The target is a ubiquitin-like domain-containing protein from Rhabditina.

Target sequence: MDLNVIVYNKTRKLAGHSFKVAAPQAVTVAELKKLIEKTAGVPHALQCICYGSEQLEDSIRLEEIGVRSGYTIYSTPTLVEIPNLPNL

Starting binder: SSSSKFSKKEKKKIKKILKKIAKKILKKIFKKLPPKEIDELVDNLVDDVVENELKQLEEEKSFAEVVKEQLRTVLIIAINTLAYEAANQ

All structures and binding outcomes here are computed, and none has been measured.

## Design 1: Ile77Leu

Ile77Leu is predicted to weaken binding relative to the starting binder, our initial template. On binder helix 3, Ile77 rests against target Tyr8, Cys50, Tyr74 and Thr76. Leucine branches farther from the backbone and loses Tyr8, which may explain the drop. The template keeps Ile77.

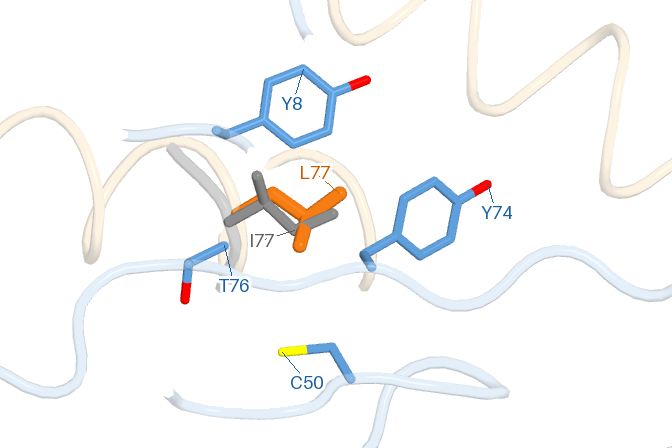
Ile77Leu beside target Tyr8, Cys50, Tyr74 and Thr76, with the old side chain gray, the new one orange and target residues blue. Here and below, any dashes link polar atoms that lie close in one sampled model; the text goes by what most predictions agree on, which may be fewer bonds.

## Design 2: Ile76Met and Ala87Leu

This helix 3 variant is expected to bind more weakly than the template. Met76 keeps isoleucine's contacts with target Glu54 and Gln55 and adds Cys50 and Ser53, while binder position 87 has no steady contact either way. The contacts don't explain the loss, and neither replacement is kept.

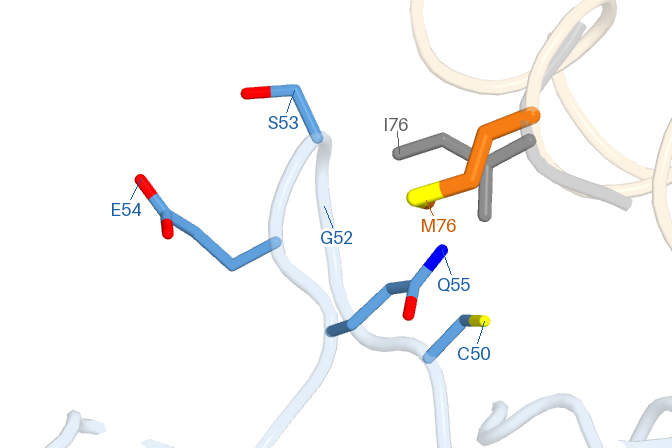
Ile76Met near target Cys50, Ser53, Glu54 and Gln55.

## Design 3: Glu37Ile and Ile76Lys

The predicted effect of this pair is neutral. On helix 2, Ile37 touches target Leu14 as glutamate did. Lys76 gives up target Glu54 but lies against Cys50 and hydrogen-bonds to Gln55, plausibly an even trade. The template stays.

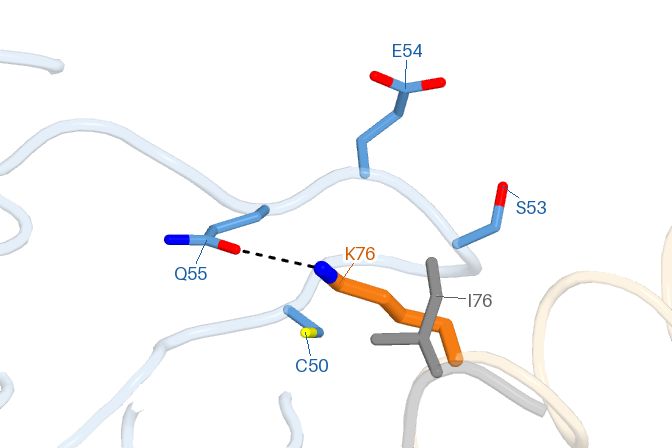
Ile76Lys near target Cys50, Glu54 and Gln55.

## Design 4: Leu45Val and Ile76Leu

After these replacements, the binder is predicted to bind tighter. The smaller Val45, on helix 2, still meets target Tyr8. Leu76 keeps target Glu54 and trades Gln55 for Cys50 and Leu85, more hydrophobic company that may suit it. The credit can't be split, and both enter the template.

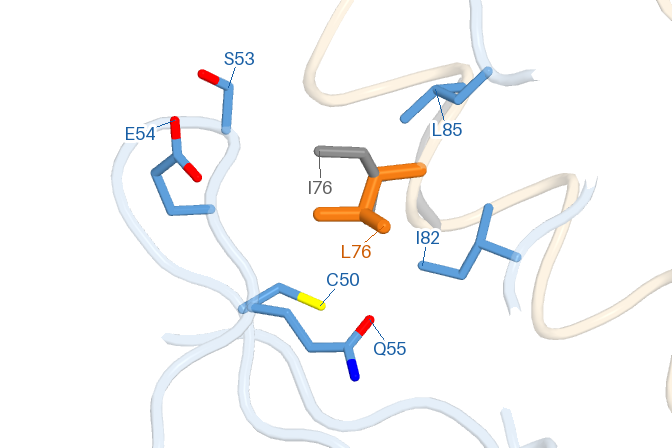
Ile76Leu near target Cys50, Glu54, Gln55 and Leu85.

## Design 5: Val49Ile and Leu76Ile

According to the prediction, this pair makes the binder no better or worse at holding the target. Ile49 on helix 2 meets target Tyr74 as valine did, and Ile76 swaps target Leu85 for Gln55. That cautions against crediting the previous gain to Leu76 alone. The template is unchanged.

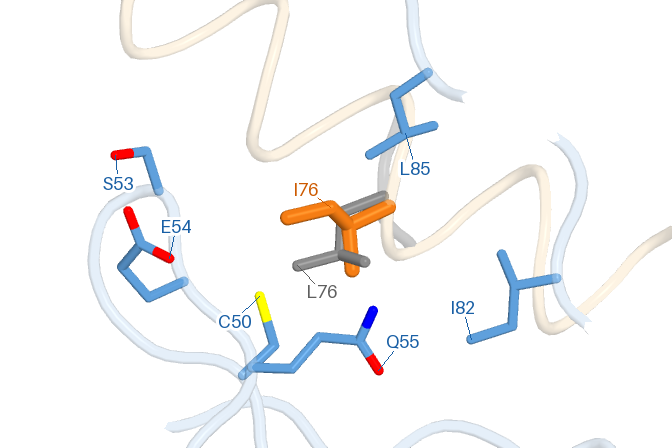
Leu76Ile near target Cys50, Glu54, Gln55 and Leu85.

## Design 6: Val74Thr

Modelled target engagement improves with Val74Thr. The contacts don't say why: neither side chain at this helix 3 position steadily touches the target, and binder Arg72 even loses its salt bridge to target Glu54. The effect may be indirect. Thr74 joins the template.

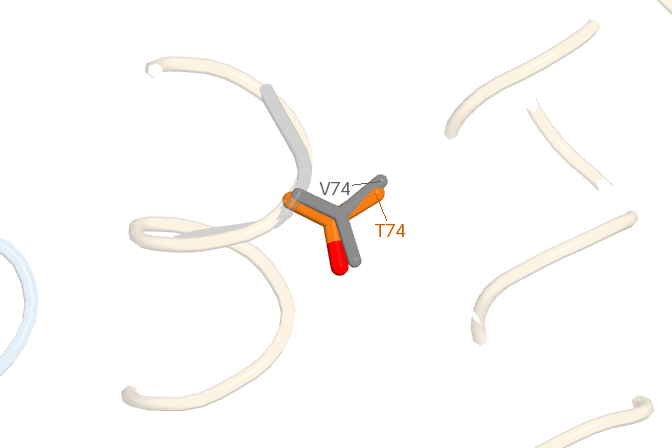
Val74Thr, with no target residue close enough to draw.

## Design 7: Leu41Ile and Glu53Ala

This helix 2 variant is expected to bind far more weakly. Ile41 retains leucine's contact with target Leu14, but Ala53 cannot make glutamate's hydrogen bond to target Tyr74. That bond is the obvious suspect, although the change in shape at 41 could contribute. Both are discarded.

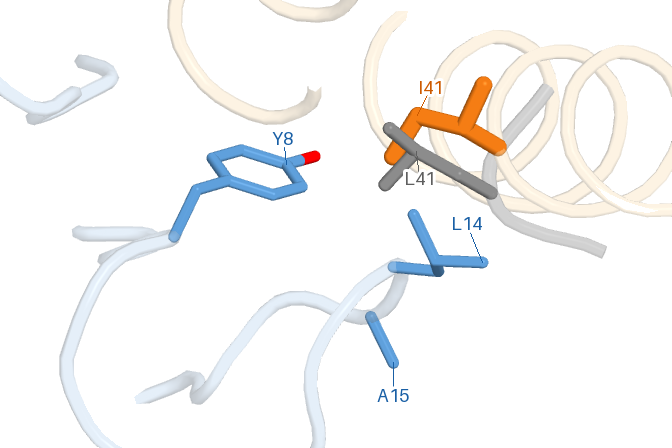
Leu41Ile near target Tyr8, Leu14 and Ala15.

## Design 8: Glu58Leu

Glu58Leu has a neutral effect on predicted binding. In the loop between helices 2 and 3, Glu58 forms a salt bridge with target Arg68 and a hydrogen bond with Tyr71, whereas leucine only grazes Tyr71. Those bonds seem dispensable, perhaps because water competes for them. The template retains Glu58.

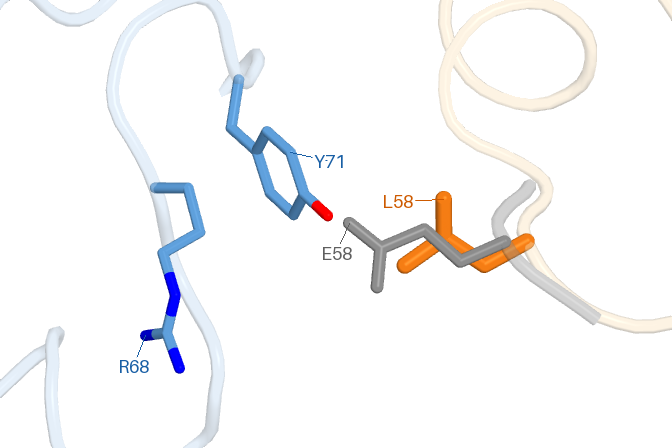
Glu58Leu beside target Arg68 and Tyr71.

## Design 9: Glu37Tyr and Asp48Val

With this helix 2 pair, the binder is predicted to bind much more loosely. Tyr37 still touches target Leu14. Val48 keeps target Ile6 but lacks aspartate's hydrogen bond to Tyr8, and binder Asn44 loses its bond to the target Leu14 backbone. These polar anchors probably matter, but neither replacement is isolated and neither is kept.

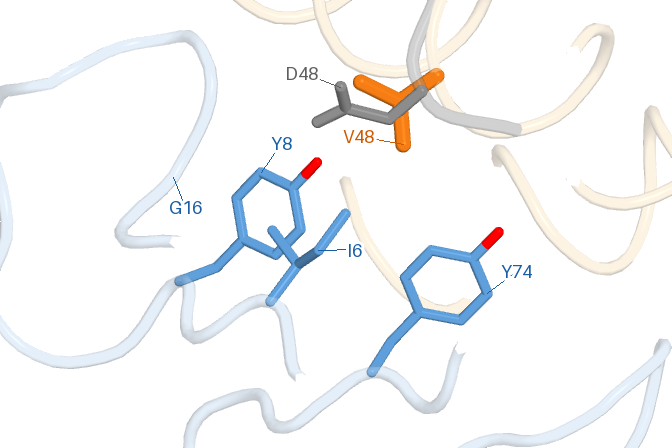
Asp48Val near target Ile6, Tyr8 and Tyr74.

## Design 10: Glu69Gly and Asn80Gln

The prediction makes this helix 3 variant far worse at holding the target. In the template, Glu69 only brushes target Ser53 and Asn80 hydrogen-bonds to target Thr76. The variant cannot be placed reliably, so its contacts are unknown. Glycine may destabilize the helix, or glutamine may be too long for that bond. The template stands.

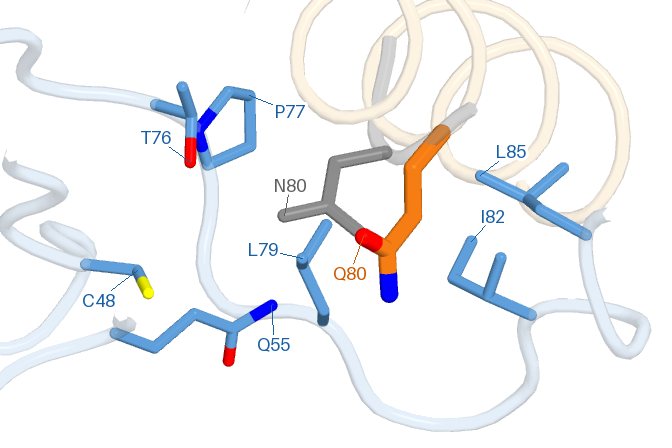
Asn80Gln near target Gln55, Thr76 and Pro77.

## Design 11: Asn52Tyr and Ile77Trp

Computed target engagement falls sharply with this pair. In the template, Asn52 on helix 2 hydrogen-bonds to target Thr72, and Ile77 nestles among target Tyr8, Tyr74 and Thr76. The variant's binding position is uncertain. Either bulky ring could crowd the interface, and neither is carried forward.

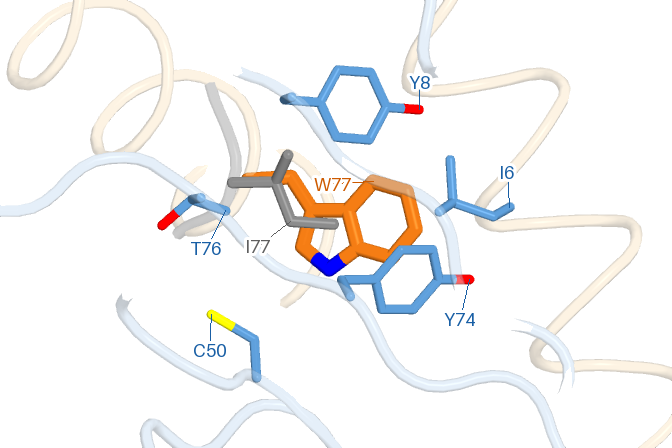
Ile77Trp, overlaid on the template's pose, near target Tyr8, Cys50, Tyr74 and Thr76.

## Design 12: Tyr84Ala and Glu85Ile

This variant is expected to bind more strongly. Near the end of helix 3, Ala84 still touches target Pro77, and Ile85 reaches target Lys10, where glutamate had no steady contact. Binder Asn80 now also meets Pro77 and hydrogen-bonds to its backbone. Less bulk at 84 may let the helix settle, while isoleucine can lie along lysine's hydrocarbon stem. Both enter the template, with the credit undivided.

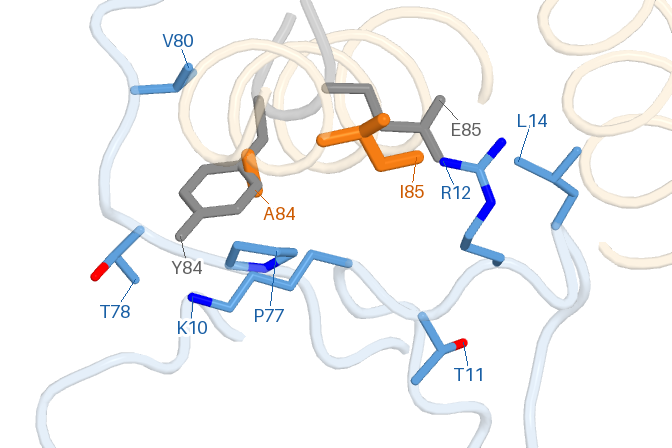
Tyr84Ala and Glu85Ile near target Lys10 and Pro77.

## Design 13: Glu37Ile and Ile77Leu

The expected effect on binding is neutral. Ile37 keeps target Leu14 but forfeits the salt bridge Glu37 now makes with target Arg12. Leu77 holds target Tyr8, Tyr74 and Thr76 and adds Cys50, while binder Asn80 lets go of Pro77. The template stays as it is.

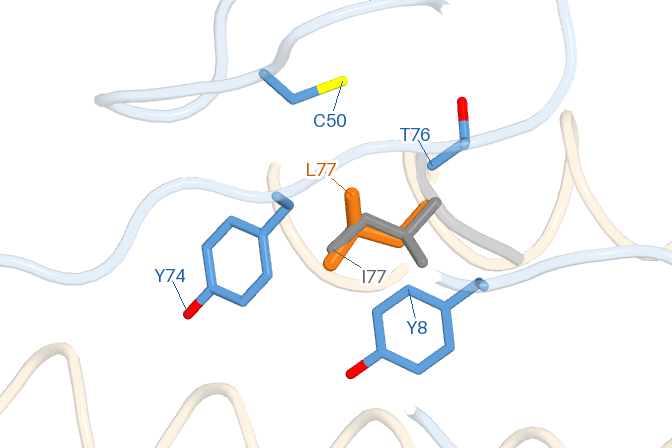
Ile77Leu among target Tyr8, Cys50, Tyr74 and Thr76.

## Design 14: Ile77Leu

After Ile77Leu alone, the binder is predicted to bind as before. Leucine keeps isoleucine's partners and adds target Cys50, though binder Val49 loses Tyr74 and Asn80 loses Pro77. Unlike in design 1, it retains target Tyr8, which may be why it is tolerated here. Ile77 remains.

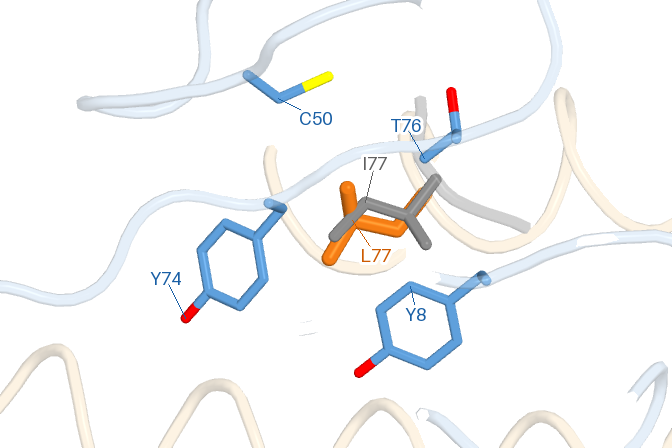
Ile77Leu next to target Tyr8, Cys50, Tyr74 and Thr76.

## Design 15: Lys36Ser

Lys36Ser leaves the predicted hold on the target about the same. This helix 2 position has no steady contact with either side chain. Binder Asn80 again loses target Pro77, suggesting that this contact is not essential. Lys36 stays.

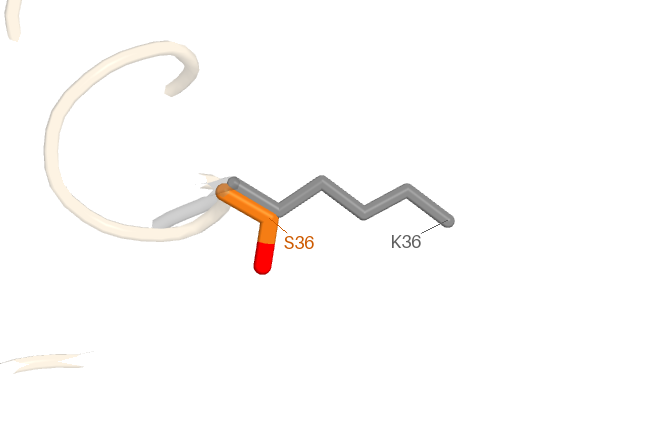
Lys36Ser, with no target residue within drawing range.

## Design 16: Lys11Ile and Arg72Lys

Modelled engagement with this pair is comparable to the template's. Position 11, on helix 1, has no steady contact before or after. Arg72 lies against target Ser53 and hydrogen-bonds to its backbone, while the shorter lysine only skims it, so that bond appears optional. Neither replacement is adopted.

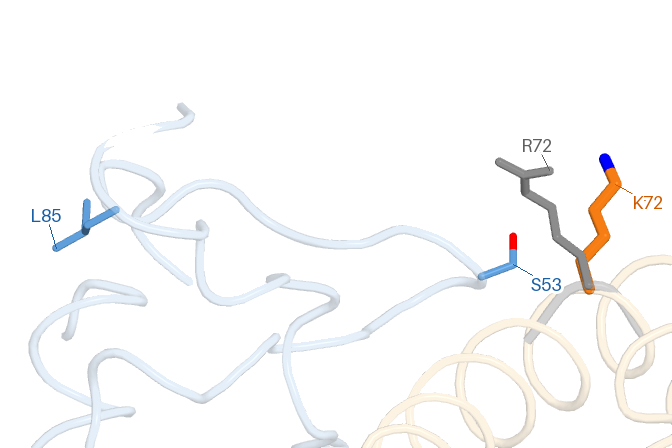
Arg72Lys near target Ser53 and Leu85.

## Design 17: Lys13Leu

The Lys13Leu variant is expected to bind on par with the template. Neither side chain at this helix 1 position steadily contacts the target, so the extra hydrophobicity apparently has nothing to work with. Lys13 is retained.

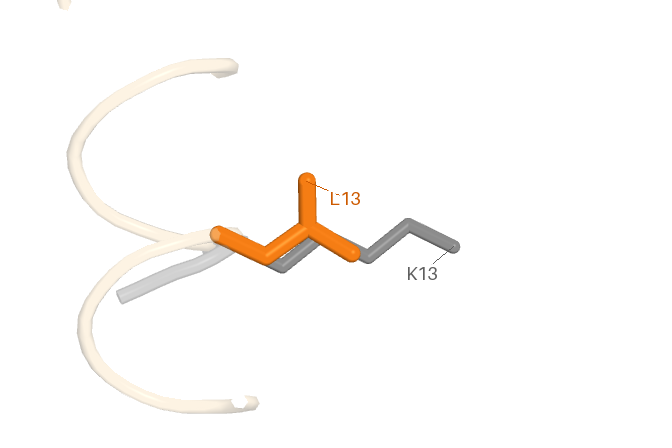
Lys13Leu, with no target residue near enough to show.

## Design 18: Asn88Tyr

The computed effect of Asn88Tyr is neutral. At the tip of helix 3, both side chains lie against target Lys10, and the ring finds no new partner. The template keeps Asn88.

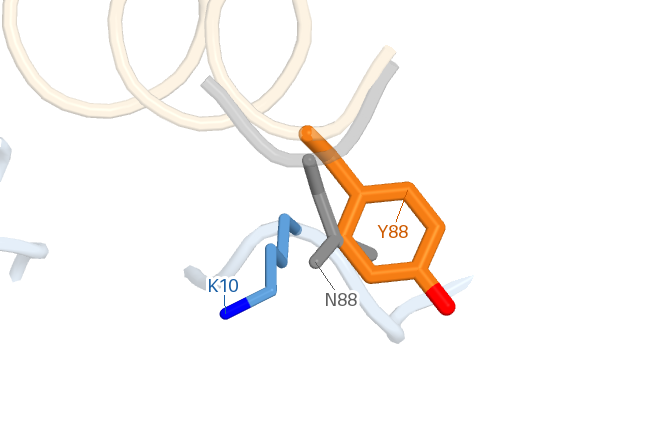
Asn88Tyr beside target Lys10.

## Design 19: Leu41Ala

After Leu41Ala, the binder is predicted to bind more loosely. Alanine still touches target Leu14, but binder Glu37 and Glu40 lose that residue, and Asn44 loses its hydrogen bond to the Leu14 backbone. Despite new contacts elsewhere, leucine's bulk seems to help seat this stretch of helix 2. Leu41 stays.

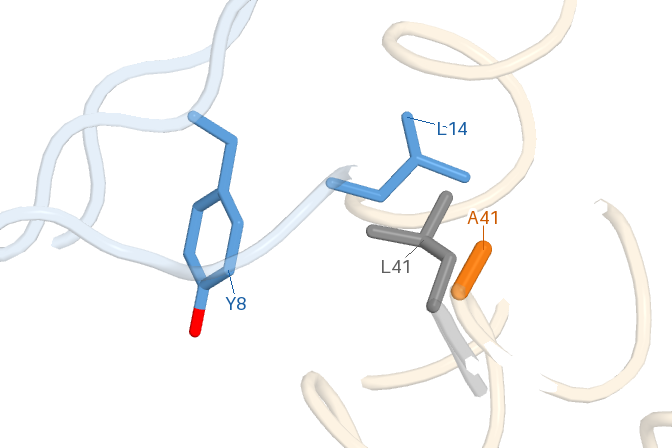
Leu41Ala near target Tyr8 and Leu14.

## What the predictions favor

The best is design 12, carrying Leu45Val, Val74Thr, Ile76Leu, Tyr84Ala and Glu85Ile. It is predicted to bind far better than the starting binder, with a confidently modelled interface.

Final binder: SSSSKFSKKEKKKIKKILKKIAKKILKKIFKKLPPKEIDELVDNVVDDVVENELKQLEEEKSFAEVVKEQLRTTLLIAINTLAAIAANQ

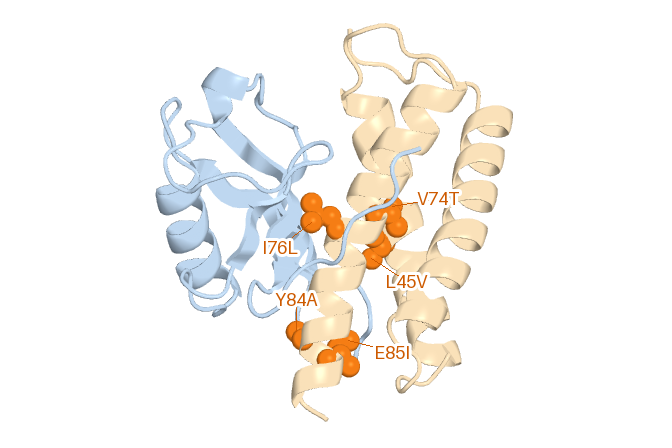
The final complex, with the target pale blue, the binder pale orange and side chains that differ from the start as orange spheres.

The predictions favor helices 2 and 3 lying across the target's strand residues Tyr8, Tyr74 and Thr76 and the neighboring loops. The binder's nonpolar contacts suit medium-sized aliphatic side chains: leucine at 41 against target Leu14, valines at 45 and 49 against Tyr8 and Tyr74, leucine or isoleucine at 76 by Cys50, and isoleucine at 77, or leucine where it still reaches Tyr8. Alanine at 84 paired with isoleucine at 85 is favored near target Pro77 and Lys10, as is threonine at 74, for unclear reasons.

Binder Asp48, Asn52, Glu53 and Asn80 hydrogen-bond to target Tyr8, Thr72, Tyr74 and Thr76, respectively. Each is replaced only in a pair, but every such pair is predicted to bind far worse, so these polar side chains are best preserved, along with Asn44 at the Leu14 backbone. The salt bridges from binder Glu37 and Glu58 appear optional. The predictions argue against shrinking Leu41 to alanine and, less conclusively, against large rings at 52 and 77 or glycine at 69.